# Side-chain edits in a nanobody against a DUF7352 protein

The target is a DUF7352 domain-containing protein from Streptomyces.

Target sequence: MVVVADVTGQIFRYEVPVDDRWHEIAGCSTPLHVDCRDPWTVEFWAWQREDLPARRYRVFGTGQPIPDGTHYRGTTIAPGGQLVWHLIEQP

Starting nanobody, numbered sequentially along the chain: QLQLVESGGGLVQAGGSMRLSCAASGSISDPAVGWHRQAPGKQRELVAAIYDDATRYDDSVKGRFTISRDNTKNTVYLQMNSLKVEDTAVYYCARLGDYGSYWAYWGQGTQVTVSS

Predicted structure:
């Protein structure tokens, strides 16, 4: 017997403000893509996973020290080309 | 090379207003400027920032503080209204460095004290 699994899911958009603070975001996978349309807000897309607990995210600029033991999740360039944001997750 | 000079700080009563200025010396390339503050025993925090015409405010100051820029004077302002005692801090301006390095240049800071 061949089992055909229907795999469905939703990709949602999430926001992390650029404010030098850690933000808890729950109910999603790790980021699939990172972008920035407002220069002071990093956005990412991830699978909706309401079973998953909160993860902590913070935006860092280029050259800003990043704590050891964190995870890189993507880089994006703000409109105008002169701000570069790195999205970092804290385990 | 680039120097930032804050001015306008001082003592003010709660509910009052104050305007801080951040003047840059040297060549004019000023893609982003941020006002930060540090209260005694606390970490430095970003209060307001401006990049071109896009502004950002910390939630604790939204509706009370306004950042603005005068490119003809190479100066950035922070207008602070409805001041609260918890706004007491040293206020620093900072701007991007070469190649977009985040907050690479800092002023020496100006004290703002809000009395009840």
């Amino acid at each position: 017997m061949v089992v055909v699994a229907d795999v469905t899911g939703q990709i949602f958009r999430y926001e992390v403000p650029v404010d030098d603070r850690w933000h808890e975001i729950a109910g999603c996978s790790t980021p699939l893509h990172v972008d920035c349309r407002d220069p002071w807000t990093v956005e990412f897309w991830a699978w909706q996973r309401e079973d998953l607990p909160a993860r902590r995210y913070r935006v860092f600029g280029t050259g800003q020290p990043i704590p050891d033991g964190t995870h890189y999740r993507g880089t994006t360039i703000a409109p105008g080309g002169q701000l570069v944001w790195h999205l970092i997750e804290q385990p | 090379q680039l120097q930032l000079v804050e001015s306008g700080g001082g003592l003010v009563q709660a509910g009052g207003s104050m305007r801080l200025s951040c003047a840059a010396s040297g060549s004019i390339s000023d893609p982003a400027v941020g006002w930060h503050r540090q209260a005694p025993g606390k970490q430095r925090e970003l209060v307001a920032a401006i990049y071109d015409d896009a502004t950002r405010y910390d939630d604790s100051v939204k509706g009370r503080f306004t950042i603005s820029r005068d490119n003809t004077k190479n100066t950035v302002y922070l207008q602070m209204n409805s001041l609260k005692v918890e706004d007491t801090a040293v206020y620093y301006c900072a701007r991007l460095g070469d190649y977009g390095s985040y907050w690479a240049y800092w002023g020496q800071g100006t004290q703002v004290t809000v009395s009840s």

Every structure and binding outcome here is a computed prediction rather than a measurement.

## The binder's loops around target Gln82 and Leu83

The first mutant carries P31Y in CDR1, the binder's first recognition loop, where Pro31 rests against target Gln82. Swapping in tyrosine is predicted to make a stronger binder, so this becomes the running best. Tyr31 only grazes Gln82, while binder Arg56 gains packing against target Asp19 and binder Leu96 eases off target Leu83. These contacts do not clearly explain the gain.

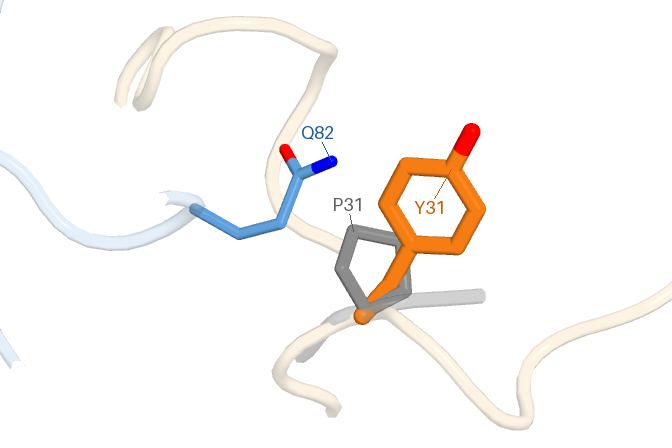
P31Y beside target Gln82, with the old side chain gray, the new one orange and the target in blue. Only one of the repeated predictions is pictured each time, with dashes for its possible hydrogen bonds; the text follows the consensus of the predictions, so the two can differ.

The next mutant combines Y51E in CDR2 with L96I in CDR3. Tyr51 lies against target Pro39, Trp40, Gln82 and Leu83 and hydrogen-bonds to the Pro79 backbone, while Leu96 brushes target Leu83 and Trp85. Built from the running best, this mutant is predicted to be by far the weaker binder and is dropped. It cannot be placed reliably on the target. A charge among largely nonpolar groups could be costly, but the two edits' effects cannot be separated.

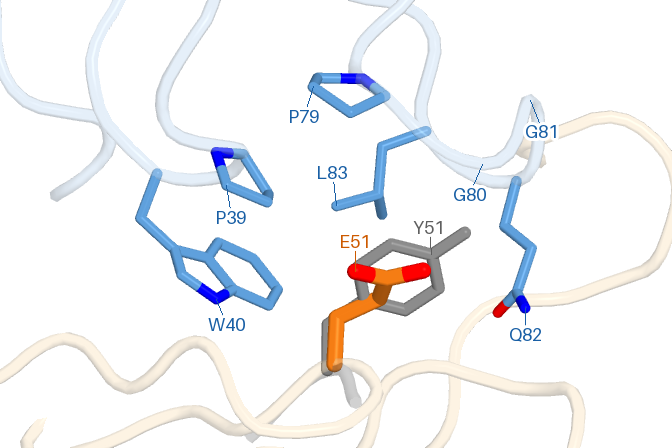
Y51E with target Pro39, Trp40 and Pro79 through Leu83.

G97F puts a ring on CDR3's Gly97, which lightly touches target Gln82. The modelled hold on the target is much looser, so glycine stays. No dependable binding arrangement emerges. Perhaps the loop lacks room for the ring, or needs a backbone shape that glycine adopts most easily.

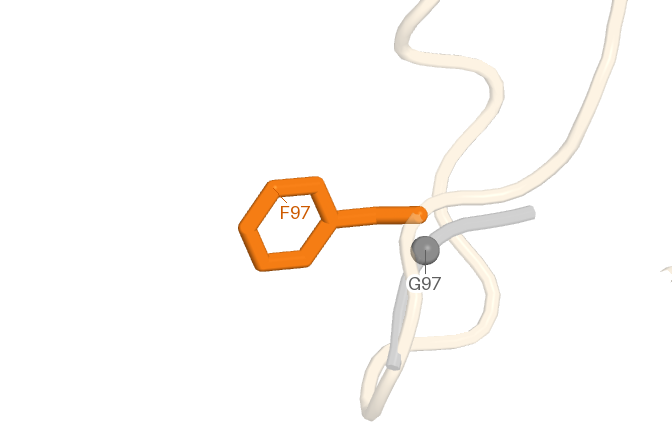
G97F, with no target residue close enough to draw.

D52L replaces CDR2's Asp52, which has no consistent contact with the target. Swapping in leucine is expected to leave the binder about equally good, and the running best is unchanged. Leu52 skims target Pro79 and Gly80, and binder Tyr51 gains a hydrogen bond to the target's Gln82 backbone. Added contacts evidently need not improve a prediction.

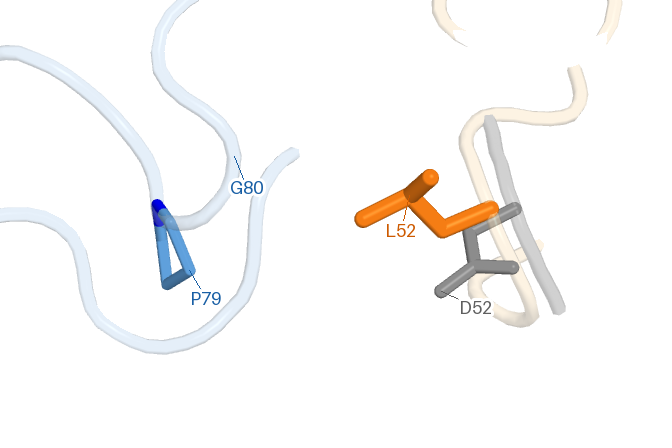
D52L beside target Pro79 and Gly80.

G97T gives Gly97, at the fringe of target Gln82, a small branched side chain. This mutant is computed to bind far more weakly than the running best and is set aside. Its position on the target is uncertain. Since threonine is much smaller than phenylalanine, the difficulty may lie in having a side chain at all.

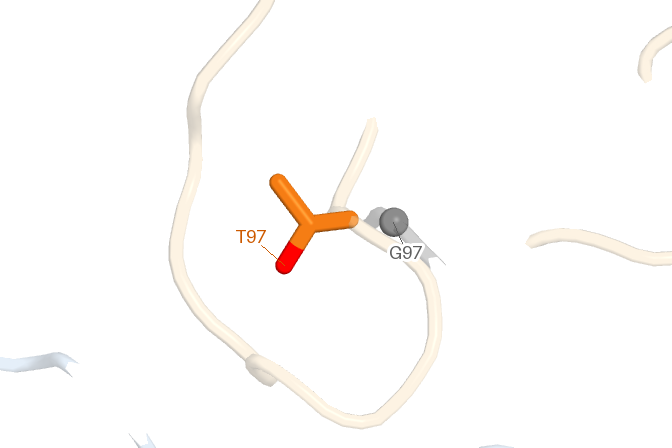
G97T, with no target residue near enough to show.

Y51L removes the ring that meets target Pro39, Trp40, Gln82 and Leu83, along with its hydroxyl. The predicted effect is a looser hold, so Tyr51 remains. Leu51 keeps Gln82 and Leu83 but loses Pro39, Trp40 and the bond to Pro79. Binder Asp30 gains a backbone hydrogen bond to Gln82, yet leucine seems too short to bridge both target loops.

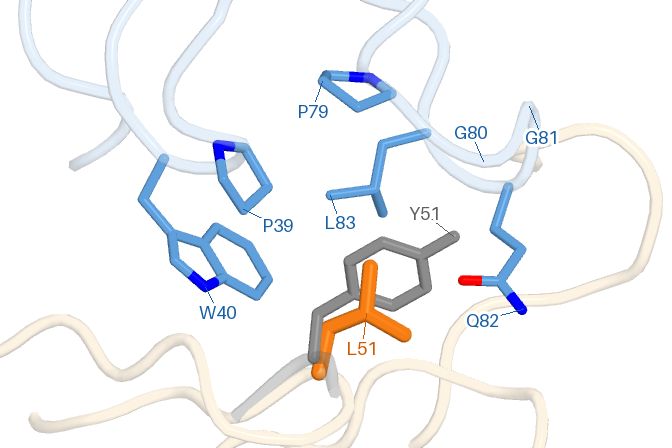
Y51L among target Pro39, Trp40 and Pro79 through Leu83.

D98L and W103F come together in CDR3, where Asp98 just reaches target Gln82 and Trp103 has no stable target contact. Swapping in both is predicted to leave a much weaker binder, and neither is kept. The model settles on no trustworthy complex. One or both original residues may support the loop's shape, but this mutant cannot tell us which.

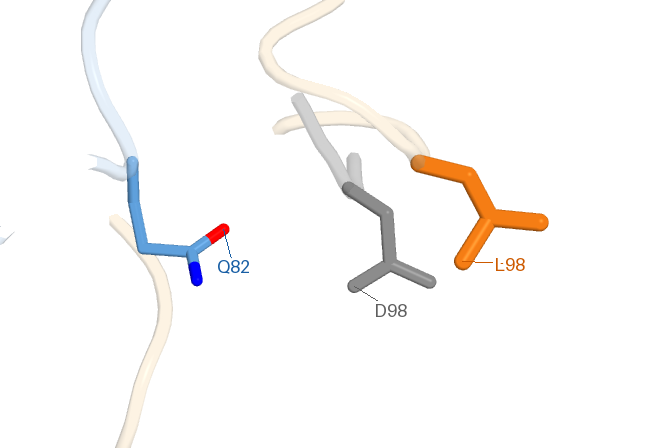
D98L beside target Gln82.

Y51A trims Tyr51, which spans the target loops holding Trp40 and Leu83, to a methyl group. Against the running best, this mutant is the weaker predicted binder and is discarded. Ala51 makes only glancing contact with those two residues. Binder Arg56 also loses its packing against target Asp19, and binder Gly100 its backbone hydrogen bond with target Gln82. As with leucine, lost reach is the likely cause.

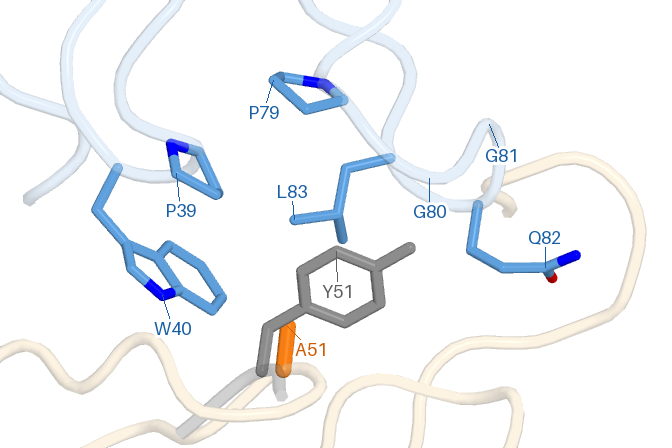
Y51A with target Pro39, Trp40 and Pro79 through Leu83.

## The target's Gly61 to Gln64 loop

Y102T alters CDR3's Tyr102, which nestles against target Asp20, Gly61, Gln64 and Trp85, hydrogen-bonds to Asp20 and pairs backbone to backbone with Thr62. The computed hold is far looser, so tyrosine stays. Thr102 merely skirts target Thr62, Gly63 and Gln64, and binder Gly100 loses its bond with target Gln82. Threonine probably cannot fill the space that the ring occupies.

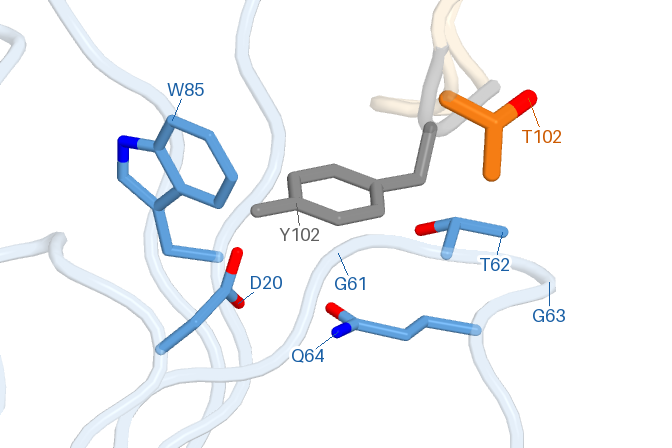
Y102T with target Asp20, Gly61 through Gln64, and Trp85.

Y102L puts a nonpolar side chain in that same spot among target Asp20, Gly61, Gln64 and Trp85. Swapping in leucine is expected to weaken binding greatly, and the edit is not kept. No reliable placement is found. Together with the threonine result, this suggests that the site needs tyrosine's flat ring, its hydroxyl or both.

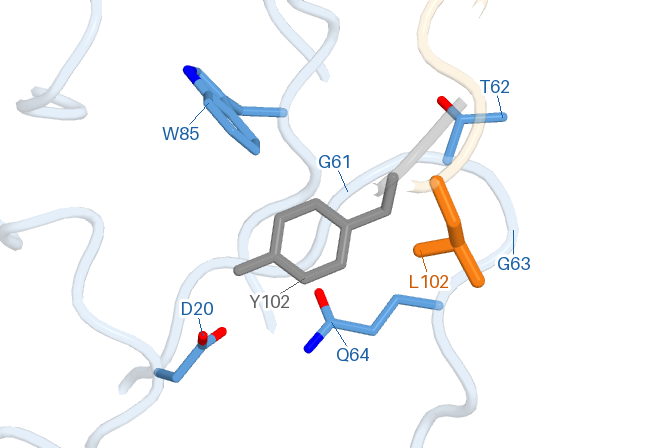
Y102L with target Asp20, Gly61 through Gln64, and Trp85.

The next mutant pairs D52L with S101L. Asp52 lacks a steady target partner, and CDR3's Ser101 brushes target Thr62. Built from the running best, the mutant is the stronger predicted binder, so both edits are carried forward with P31Y. Leu52 grazes target Pro79 and Gly80, and Leu101 grazes Thr62 and Gly63. Binder Tyr51 gains hydrogen bonds to the target backbone at Gly81 and Gln82, while binder Tyr102 loses packing against target Asp20. Because D52L alone makes little difference, S101L probably supplies the gain, alone or in concert with it.

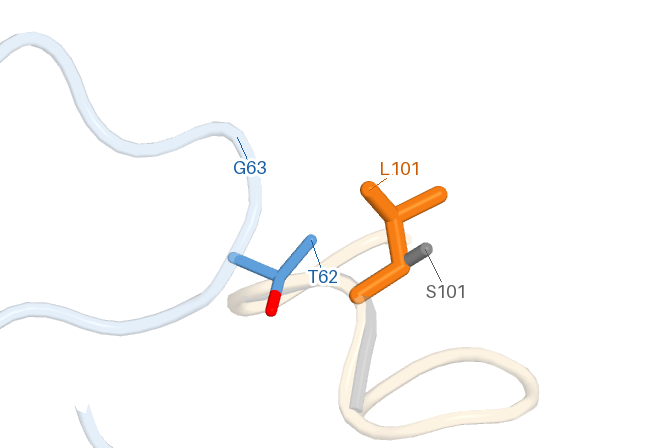
S101L beside target Thr62 and Gly63.

## CDR2 along target Trp40

T55P replaces Thr55, which lightly touches target Trp40. The modelled hold is neither clearly tighter nor looser, and the running best stands. Pro55 keeps that faint contact, although binder Ala32 stops packing against Trp40. The backbone here apparently tolerates proline's rigidity.

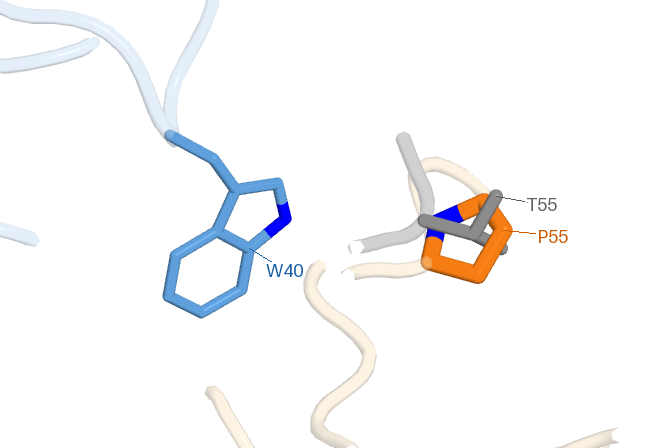
T55P beside target Trp40.

R56I changes Arg56, which lies against target Asp19 and Trp40 and hydrogen-bonds to the Val18 backbone. Swapping in isoleucine leaves predicted binding about the same, so arginine is retained. Ile56 packs against Val18 and Trp40, and the binder's framework Glu45 gains a salt bridge with target Arg21. Binder Tyr51 loses its bonds to target Gly81 and Gln82, so gains and losses may cancel.

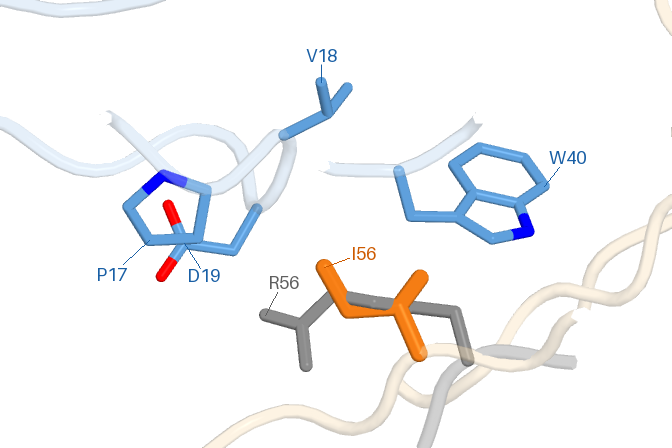
R56I with target Pro17, Val18, Asp19 and Trp40.

## CDR1 and CDR3 across the site

Y31N puts a small amide in place of Tyr31, which skims target Gln82. The mutant is predicted to bind about as well as the running best and is not adopted. Asn31 packs against and hydrogen-bonds to Gln82, and binder Tyr51 gains a bond to the target's Gly80 backbone. Since such different residues fare alike, the earlier gain here may come from removing proline.

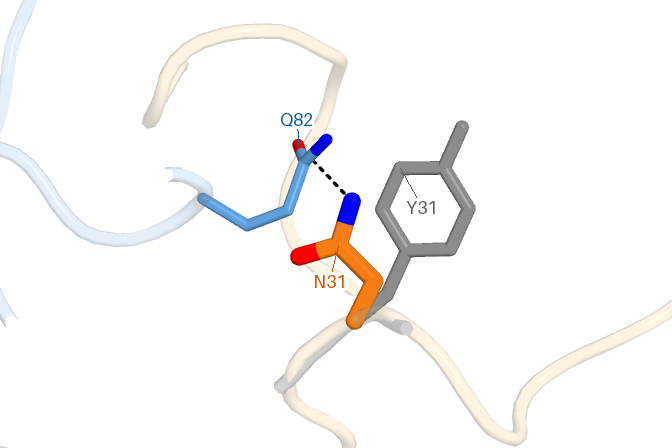
Y31N beside target Gln82.

D98S removes the charge from Asp98, at the edge of target Gln82. The expected hold is essentially unchanged, and Asp98 stays. Ser98 makes the same slight contact. The charge thus seems dispensable, which points the earlier D98L and W103F result toward leucine itself, the tryptophan edit or their combination.

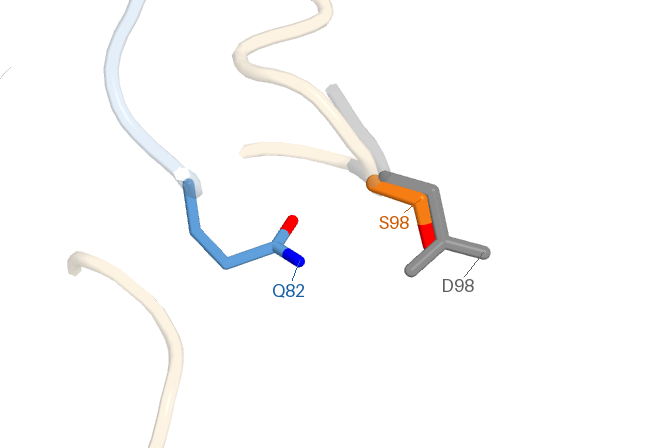
D98S beside target Gln82.

L101D places a charge at Leu101, which brushes target Thr62 and Gly63. Swapping in aspartate is predicted to leave a weaker binder, so leucine is kept. Asp101 retains only a light touch on Thr62. Leucine's advantage over aspartate, and apparently serine, suggests a preference for nonpolar bulk, though the sparse contacts explain little.

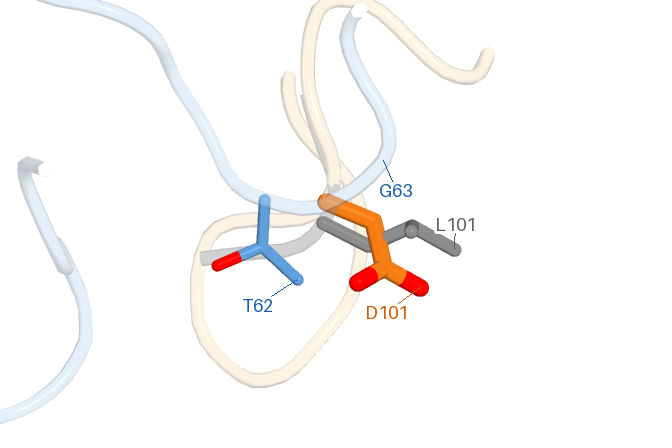
L101D beside target Thr62 and Gly63.

G97H adds a polar ring to Gly97, which just reaches target Gln82. Compared with the running best, this mutant is computed to bind much more weakly and is dropped. His97 makes no lasting target contact, though binder Tyr51 gains a bond to the target's Gly80 backbone and binder Arg56 packs against target Val18. With three unlike side chains faring poorly, loop geometry is the likely constraint.

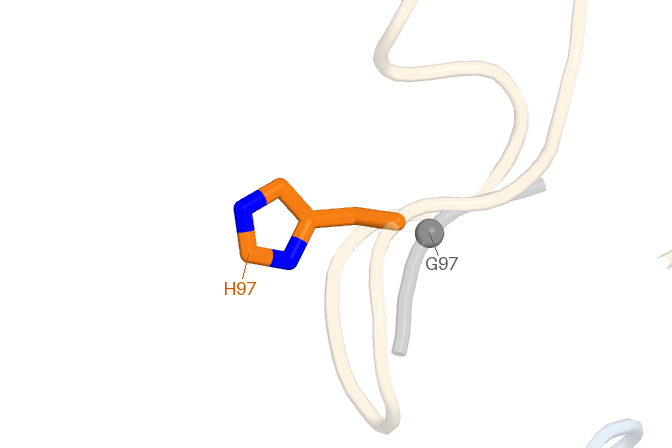
G97H, with no target residue within drawing range.

L96F enlarges CDR3's Leu96, which now rests against target Leu83. The predicted hold is tighter, and the mutant becomes the running best. Phe96 packs against both Leu83 and Trp85 of the target, and binder Tyr102 gains a hydrogen bond to target Gln64. The larger ring probably covers this nonpolar patch more fully.

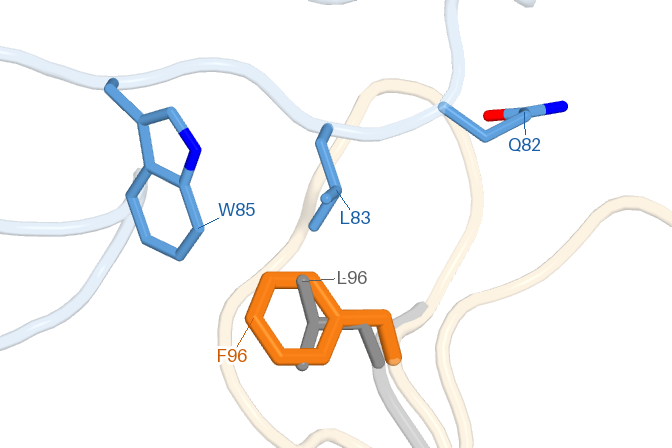
L96F with target Gln82, Leu83 and Trp85.

## The whole interface

The best design overall carries P31Y, D52L, L96F and S101L. Its interface is modelled with confidence, and it is predicted to bind far better than the start.

Final sequence: QLQLVESGGGLVQAGGSMRLSCAASGSISDYAVGWHRQAPGKQRELVAAIYLDATRYDDSVKGRFTISRDNTKNTVYLQMNSLKVEDTAVYYCARFGDYGLYWAYWGQGTQVTVSS

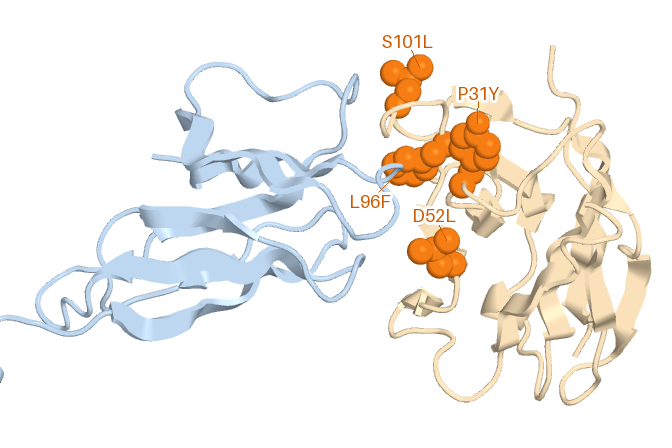
The final complex, with the target pale blue, the binder pale orange and side chains that differ from the start as orange spheres.

The predictions favor three aromatic anchors on the binder. Tyr51 bridges target Pro39 and Trp40 to the Pro79 to Leu83 loop, whose backbone it hydrogen-bonds. Tyr102 sits among target Asp20, Gly61, Gln64 and Trp85, and Phe96 covers target Leu83 and Trp85. Around them, binder Ala32, Ala49 and Ala54 meet target Trp40, and binder Asp58 forms a salt bridge with target Arg21, though no mutant tests these positions.

Elsewhere on the binder, the predictions favor glycine at 97, leucine at 101, and tyrosine or asparagine over proline at 31. Positions 52, 55, 56 and 98 tolerate the single edits tried. The changes to avoid are smaller, nonaromatic residues at 51 or 102, a side chain at 97, aspartate at 101, and D98L combined with W103F.